Engineer: The target is an M35 family metallo-endopeptidase from Stenotrophomonas.

Target sequence: MTFNETARYRSWFGEHGDPNIANPINDRIRKTISGVATRFALLKPPSCDCPEEMVADTIAWISTAVPYVVNYCPGFFDLPVGPHVPSGSRAATIYHEVTHFADAHALATTDLDEQFPSPEDARYVARTARDLASEHAYGYEYFADNHGNEN

Starting binder sequence: LSDKELMRKLKVSIGLARFFAAYAEKARKQGVDEKKKEKSTKEAIRRLEAGEKLSDEEFKELV

Analyst: All the structures and binding outcomes we discuss are computed, not measured.

Engineer: The first step makes A17F and E25Y in the binder's first helix. What happens?

Analyst: Predicted affinity falls sharply. Binder A17 sits against target F40, A91 and I94, while binder E25 forms a salt bridge with target R90. The variant cannot be placed reliably, so its contacts are unknown. Phenylalanine may be too large for the alanine's space, and tyrosine gives up the negative charge, but either could be responsible. The starting sequence remains the working design.

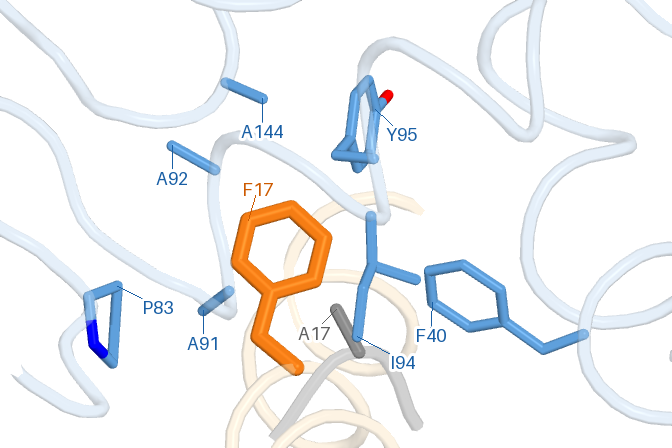
Binder A17F, with the old side chain in gray, the new one in orange, and target residues including F40, A91 and I94 in blue. Dashes in these pictures mark polar contacts in a single prediction; a bond that most other predictions lack is treated as absent in the text.

Engineer: What about Y23W with D56E?

Analyst: The pair is predicted to be neutral and is not kept. Binder Y23 only grazes target P46, whereas tryptophan lies against both P45 and P46. In the binder's third helix, D56 touches target V81, but glutamate finds no lasting partner. Binder A27 and V32 also lose their contacts with the target prolines, so gains and losses may cancel.

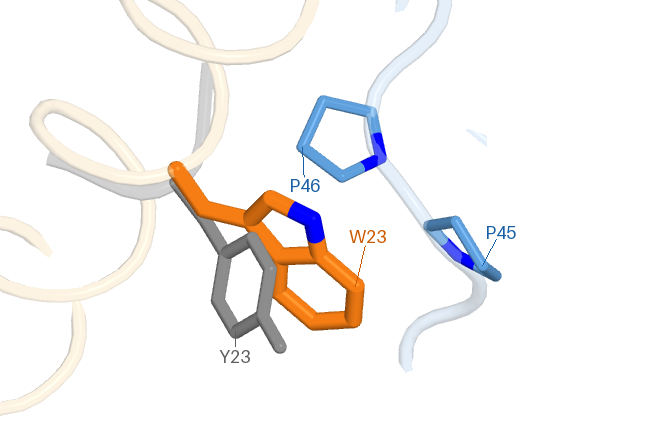
Binder Y23W beside target P45 and P46.

Engineer: How do A17E and A24V fare?

Analyst: They are strongly disfavored by the calculation, and no dependable binding arrangement emerges. Glutamate at binder 17 would put a charge among nonpolar target F40, A91 and I94, which is probably costly. Valine may also crowd target Y72 and F77, where binder A24 rests. The two effects cannot be separated here.

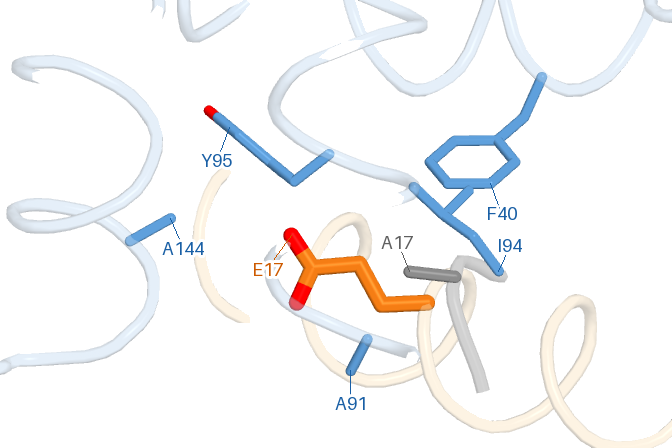
Binder A17E with target F40, A91, I94, Y95 and A144.

Engineer: And L10A on its own?

Analyst: It is expected to hurt a great deal. From the first helix, binder L10 reaches target I33, Y95, F143 and A144. Alanine retains only F143 and A144, and the binder shifts, with its D3 leaving target F3 for T6. The likely cause is that a methyl group cannot fill the hydrophobic space leucine occupies.

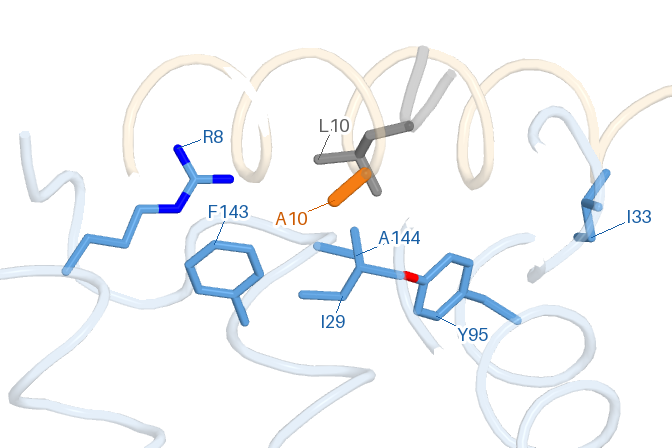
Binder L10A among target residues including I33, Y95, F143 and A144.

Engineer: The next step is G15Q, also in the first helix.

Analyst: Predicted affinity rises, and G15Q enters the working design. Neither residue has a persistent contact with the target. Elsewhere, binder I14 trades target A144 for A91, binder D3 picks up target T2, and binder A24 picks up target F76. These small shifts do not clearly explain the gain. Glutamine favors a helix more than glycine does, so it may steady the main binding helix.

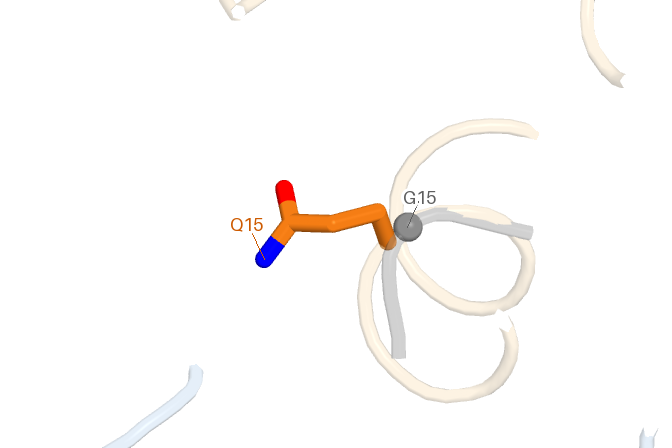
Binder G15Q, with no target residue near enough to be drawn.

Engineer: On that background, what do E25R and V32T do?

Analyst: They are predicted to be strongly deleterious. The salt bridge from binder E25 to target R90 gives way to two positive charges close together. In the binder's loop, threonine loses the contact V32 makes with target P45. Repulsion is a plausible cause, though the loop substitution may contribute.

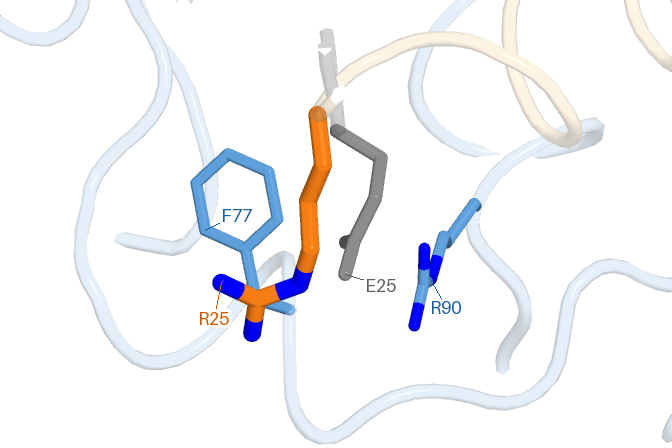
Binder E25R near target F77 and R90.

Engineer: What comes of L6S together with A24T?

Analyst: Predicted affinity falls. Binder L6 lies across target F3, R30, I33 and S34. Serine still touches F3 and hydrogen-bonds to S34, but no longer reaches R30 or I33. Threonine at binder 24 keeps target Y72 and F77 while exchanging F76 for P46. One reading is that a hydrogen bond repays the lost leucine packing poorly, although threonine is also a weaker helix former than alanine.

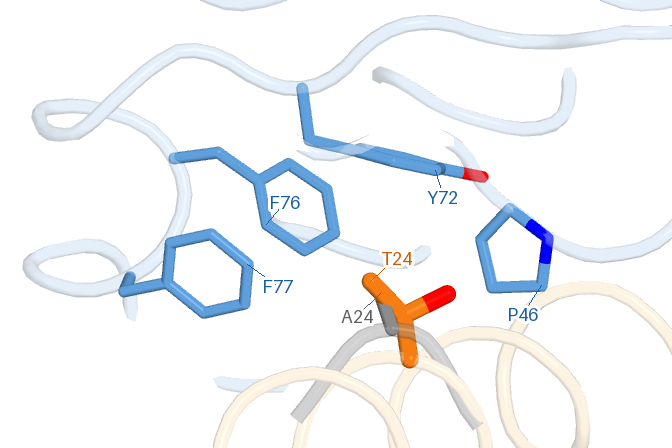
Binder A24T with target P46, Y72, F76 and F77.

Engineer: Suppose L10A is made with G15Q present?

Analyst: It is again strongly disfavored. Alanine loses target I33 and Y95 as before, and binder L1 and D3 lose their hydrogen bonds to target R30 and F3, respectively. The same result on two backgrounds suggests that this leucine anchors the early part of the helix.

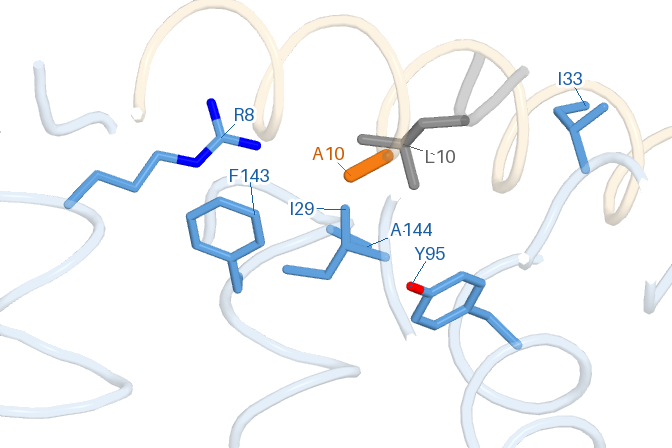
Binder L10A on the G15Q background, with target residues including I33, Y95 and F143.

Engineer: How about R18Q and A27P?

Analyst: The calculation gives a large drop in affinity. Binder R18 rests on target V81 and P83, while glutamine keeps P83 and hydrogen-bonds to the backbone of target G82. Binder 27 moves its contact from target P46 to C48. Proline lacks the backbone hydrogen that a helix uses for bonding and may distort this end of the first helix, but losing arginine could matter too.

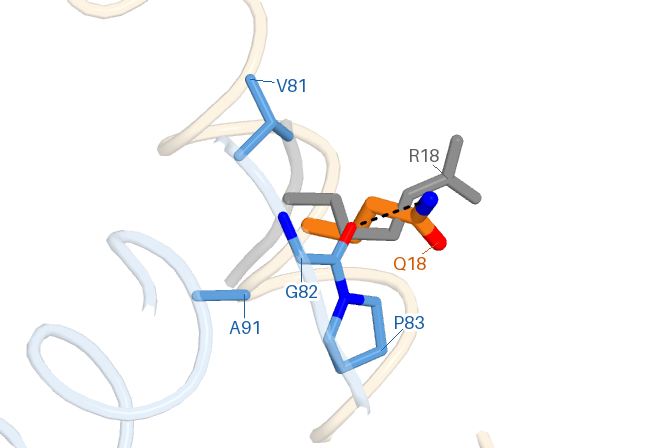
Binder R18Q beside target V81, G82, P83 and A91.

Engineer: Next come A17G and Y23V.

Analyst: These are expected to hurt. Glycine at binder 17 hardly reaches target F40, A91 and I94, which the alanine methyl fits against. Valine at binder 23 meets target P46 more fully than tyrosine, yet binder A27 and V32 lose target P46 and P45. Position 17 may need just an alanine's volume, although every replacement so far comes with a second substitution.

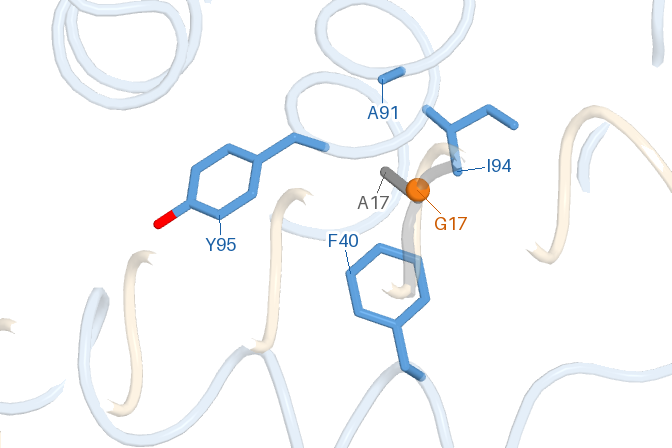
Binder A17G facing target F40, A91, I94 and Y95.

Engineer: What is the result of Y23L with K37F?

Analyst: The pair is predicted to be beneficial, and both join G15Q in the working design. In the second helix, binder K37 touches target K44 and P45 and hydrogen-bonds to the backbone of L43. Phenylalanine gives up that bond but covers target K44, P45 and P46. Leucine at binder 23 only brushes P46, as tyrosine does. Aromatic rings stack well on proline, which makes F37 an appealing explanation, but neither substitution is isolated.

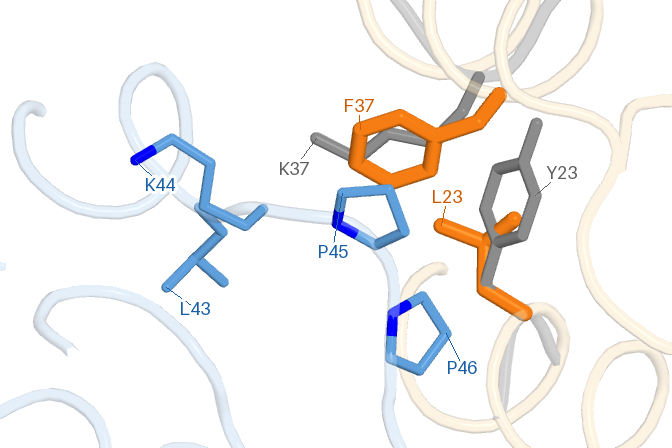
Binder K37F and Y23L with target L43, K44, P45 and P46.

Engineer: From there, what do A24P and F37W give?

Analyst: Predicted affinity falls steeply. Tryptophan keeps the contacts of binder F37 and adds a hydrogen bond to the backbone of target L43. Proline at binder 24 adds target P46 and F76 to Y72 and F77, while binder R18 loses target V81. These contacts hardly account for so large a loss. Proline may strain the first helix, though a cost from tryptophan's bulk cannot be excluded.

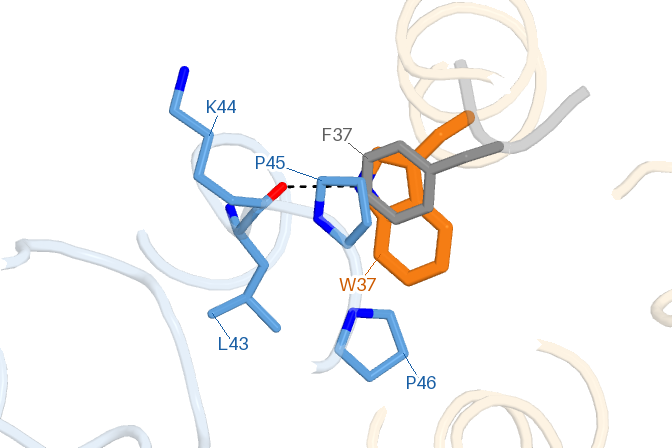
Binder F37W alongside target L43, K44, P45 and P46.

Engineer: And L23M alone?

Analyst: It is predicted to be neutral, so leucine stays. Methionine makes fuller contact with target P46, and binder F37 gains target L43, but binder V32 loses target P45. Closer packing from position 23 seems to bring little.

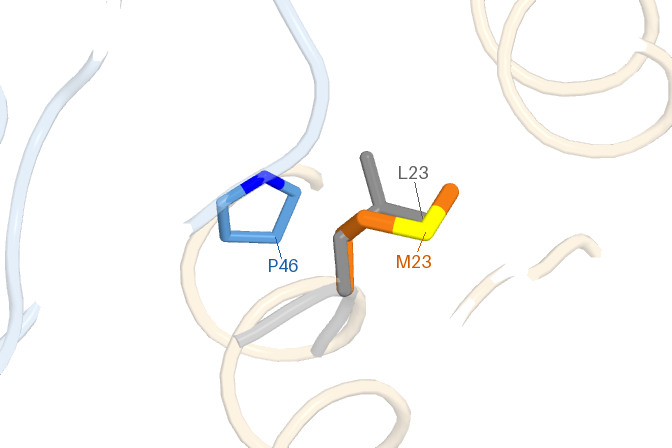
Binder L23M next to target P46.

Engineer: What does S13A do?

Analyst: Predicted affinity is essentially unchanged, and serine is retained. Binder S13 hydrogen-bonds to the backbone of target A37 and touches F40 and Y95. Alanine instead nestles against target V36, A37 and Y95. The hydrogen bond appears dispensable, perhaps because nonpolar packing compensates.

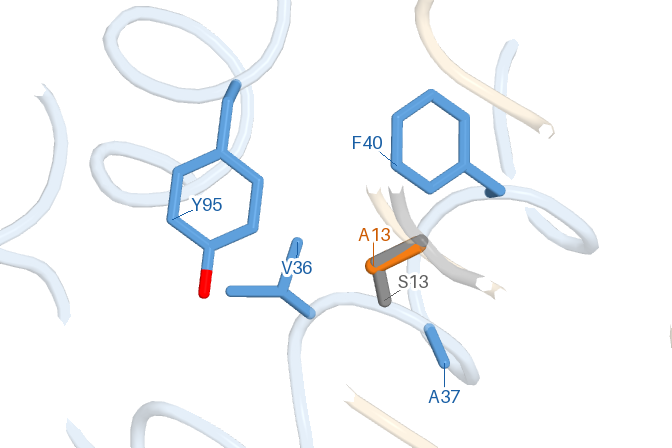
Binder S13A with target V36, A37, F40 and Y95.

Engineer: How does E34L, in the second helix, compare?

Analyst: The calculation has no real preference, and the substitution is not adopted. Both glutamate and leucine only skim target P45, so the added hydrophobic surface probably has little to bury itself against.

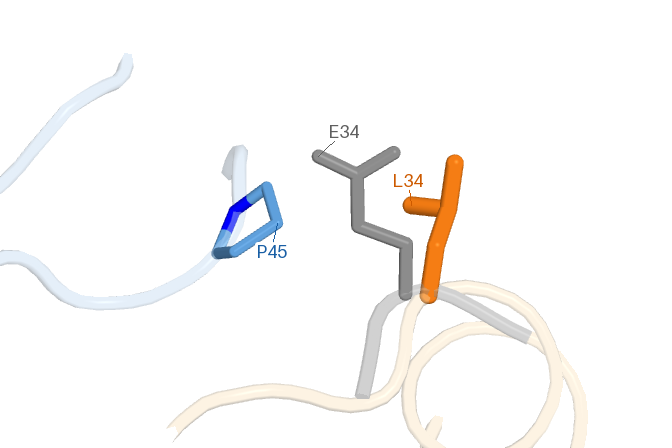
Binder E34L near target P45.

Engineer: What about L6F and L16F together?

Analyst: They are expected neither to help nor to hurt. Phenylalanine at binder 6 keeps target F3, R30 and S34 but loses I33. At binder 16, either side chain leans on target F40. Both sites seem to accept a larger hydrophobic group, and the working design keeps its leucines.

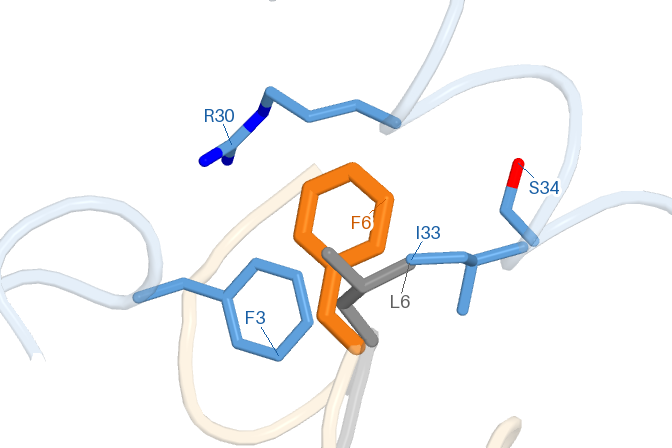
Binder L6F with target F3, R30, I33 and S34.

Engineer: What follows from F37Y?

Analyst: Predicted affinity stays about level, so F37 remains. Tyrosine preserves the packing against target K44, P45 and P46 and adds hydrogen bonds to the backbones of L43 and K44. Those bonds may merely replace ones that the same groups would make with water.

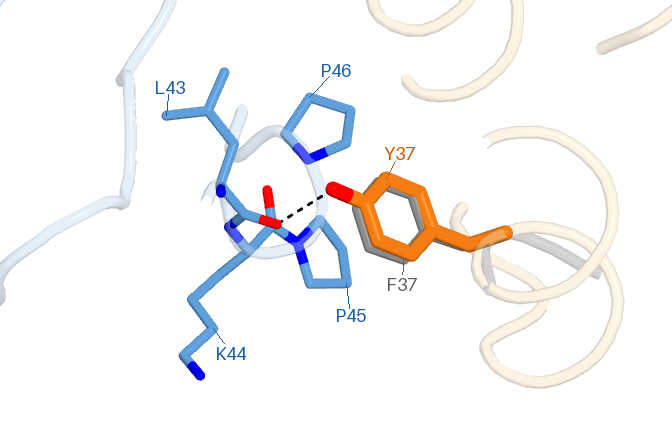
Binder F37Y beside target L43, K44, P45 and P46.

Engineer: And D3E with L16F?

Analyst: This step is predicted to be neutral and is not carried forward. Binder D3 forms a salt bridge with target R30 and a hydrogen bond to the backbone of target F3. Glutamate loses both but still touches target T2 and F3. Phenylalanine at binder 16 again meets target F40. The polar bonds of D3 therefore look nonessential, unless L16F masks their loss.

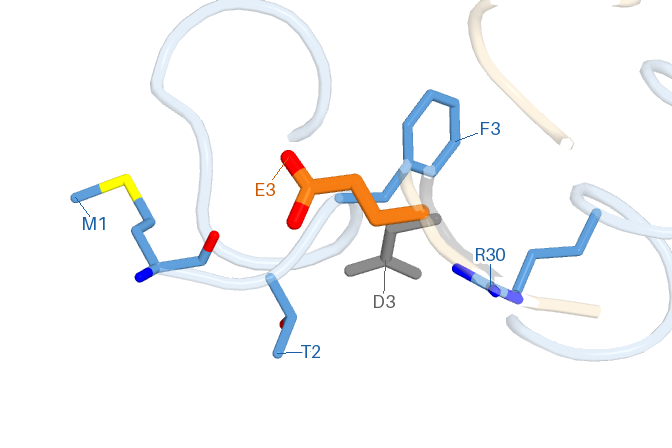
Binder D3E with target M1, T2, F3 and R30.

Engineer: Which design comes out best overall?

Analyst: The one carrying G15Q, Y23L and K37F. The calculation favors it strongly over the start, and its interface is predicted with confidence.

Final binder sequence: LSDKELMRKLKVSIQLARFFAALAEKARKQGVDEKKFEKSTKEAIRRLEAGEKLSDEEFKELV

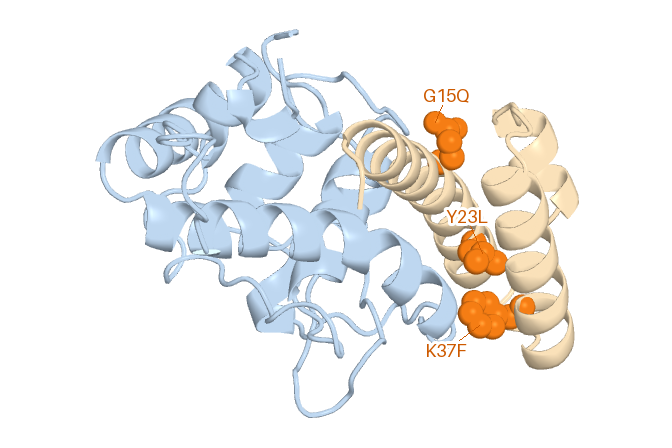
The final complex, with the target in pale blue, the binder in pale orange, and the side chains from G15Q, Y23L and K37F as orange spheres.

Engineer: So what does this target want from a binder?

Analyst: The predictions favor a long, regular helix laid along a mostly hydrophobic surface. The clearest requirement is a large nonpolar side chain at binder 10, where leucine reaches target I33, Y95, F143 and A144. Alanine appears to suit binder 17, against target F40, A91 and I94, and binder 24, against target Y72 and F77. A hydrophobic residue at binder 6 and an acidic one at binder 25, opposite target R90, also look preferred. The evidence for those four positions comes from paired substitutions. Binder F20 contacts target F40, L43 and I94, but is never varied.

Beside the target's K44, P45 and P46 loop, the predictions favor phenylalanine or tyrosine at binder 37, with leucine at 23. They also favor glutamine over glycine at binder 15, away from direct contact. Binder 3, 13, 16 and 34 tolerate the alternatives tried.

The calculation disfavors shrinking binder L10, along with designs that put proline in the first helix, a positive charge facing target R90, or a bulky residue, a charged residue or glycine at binder 17. Extra hydrogen bonds alone bring no predicted gain, so the priorities are a snug nonpolar fit and an intact helix.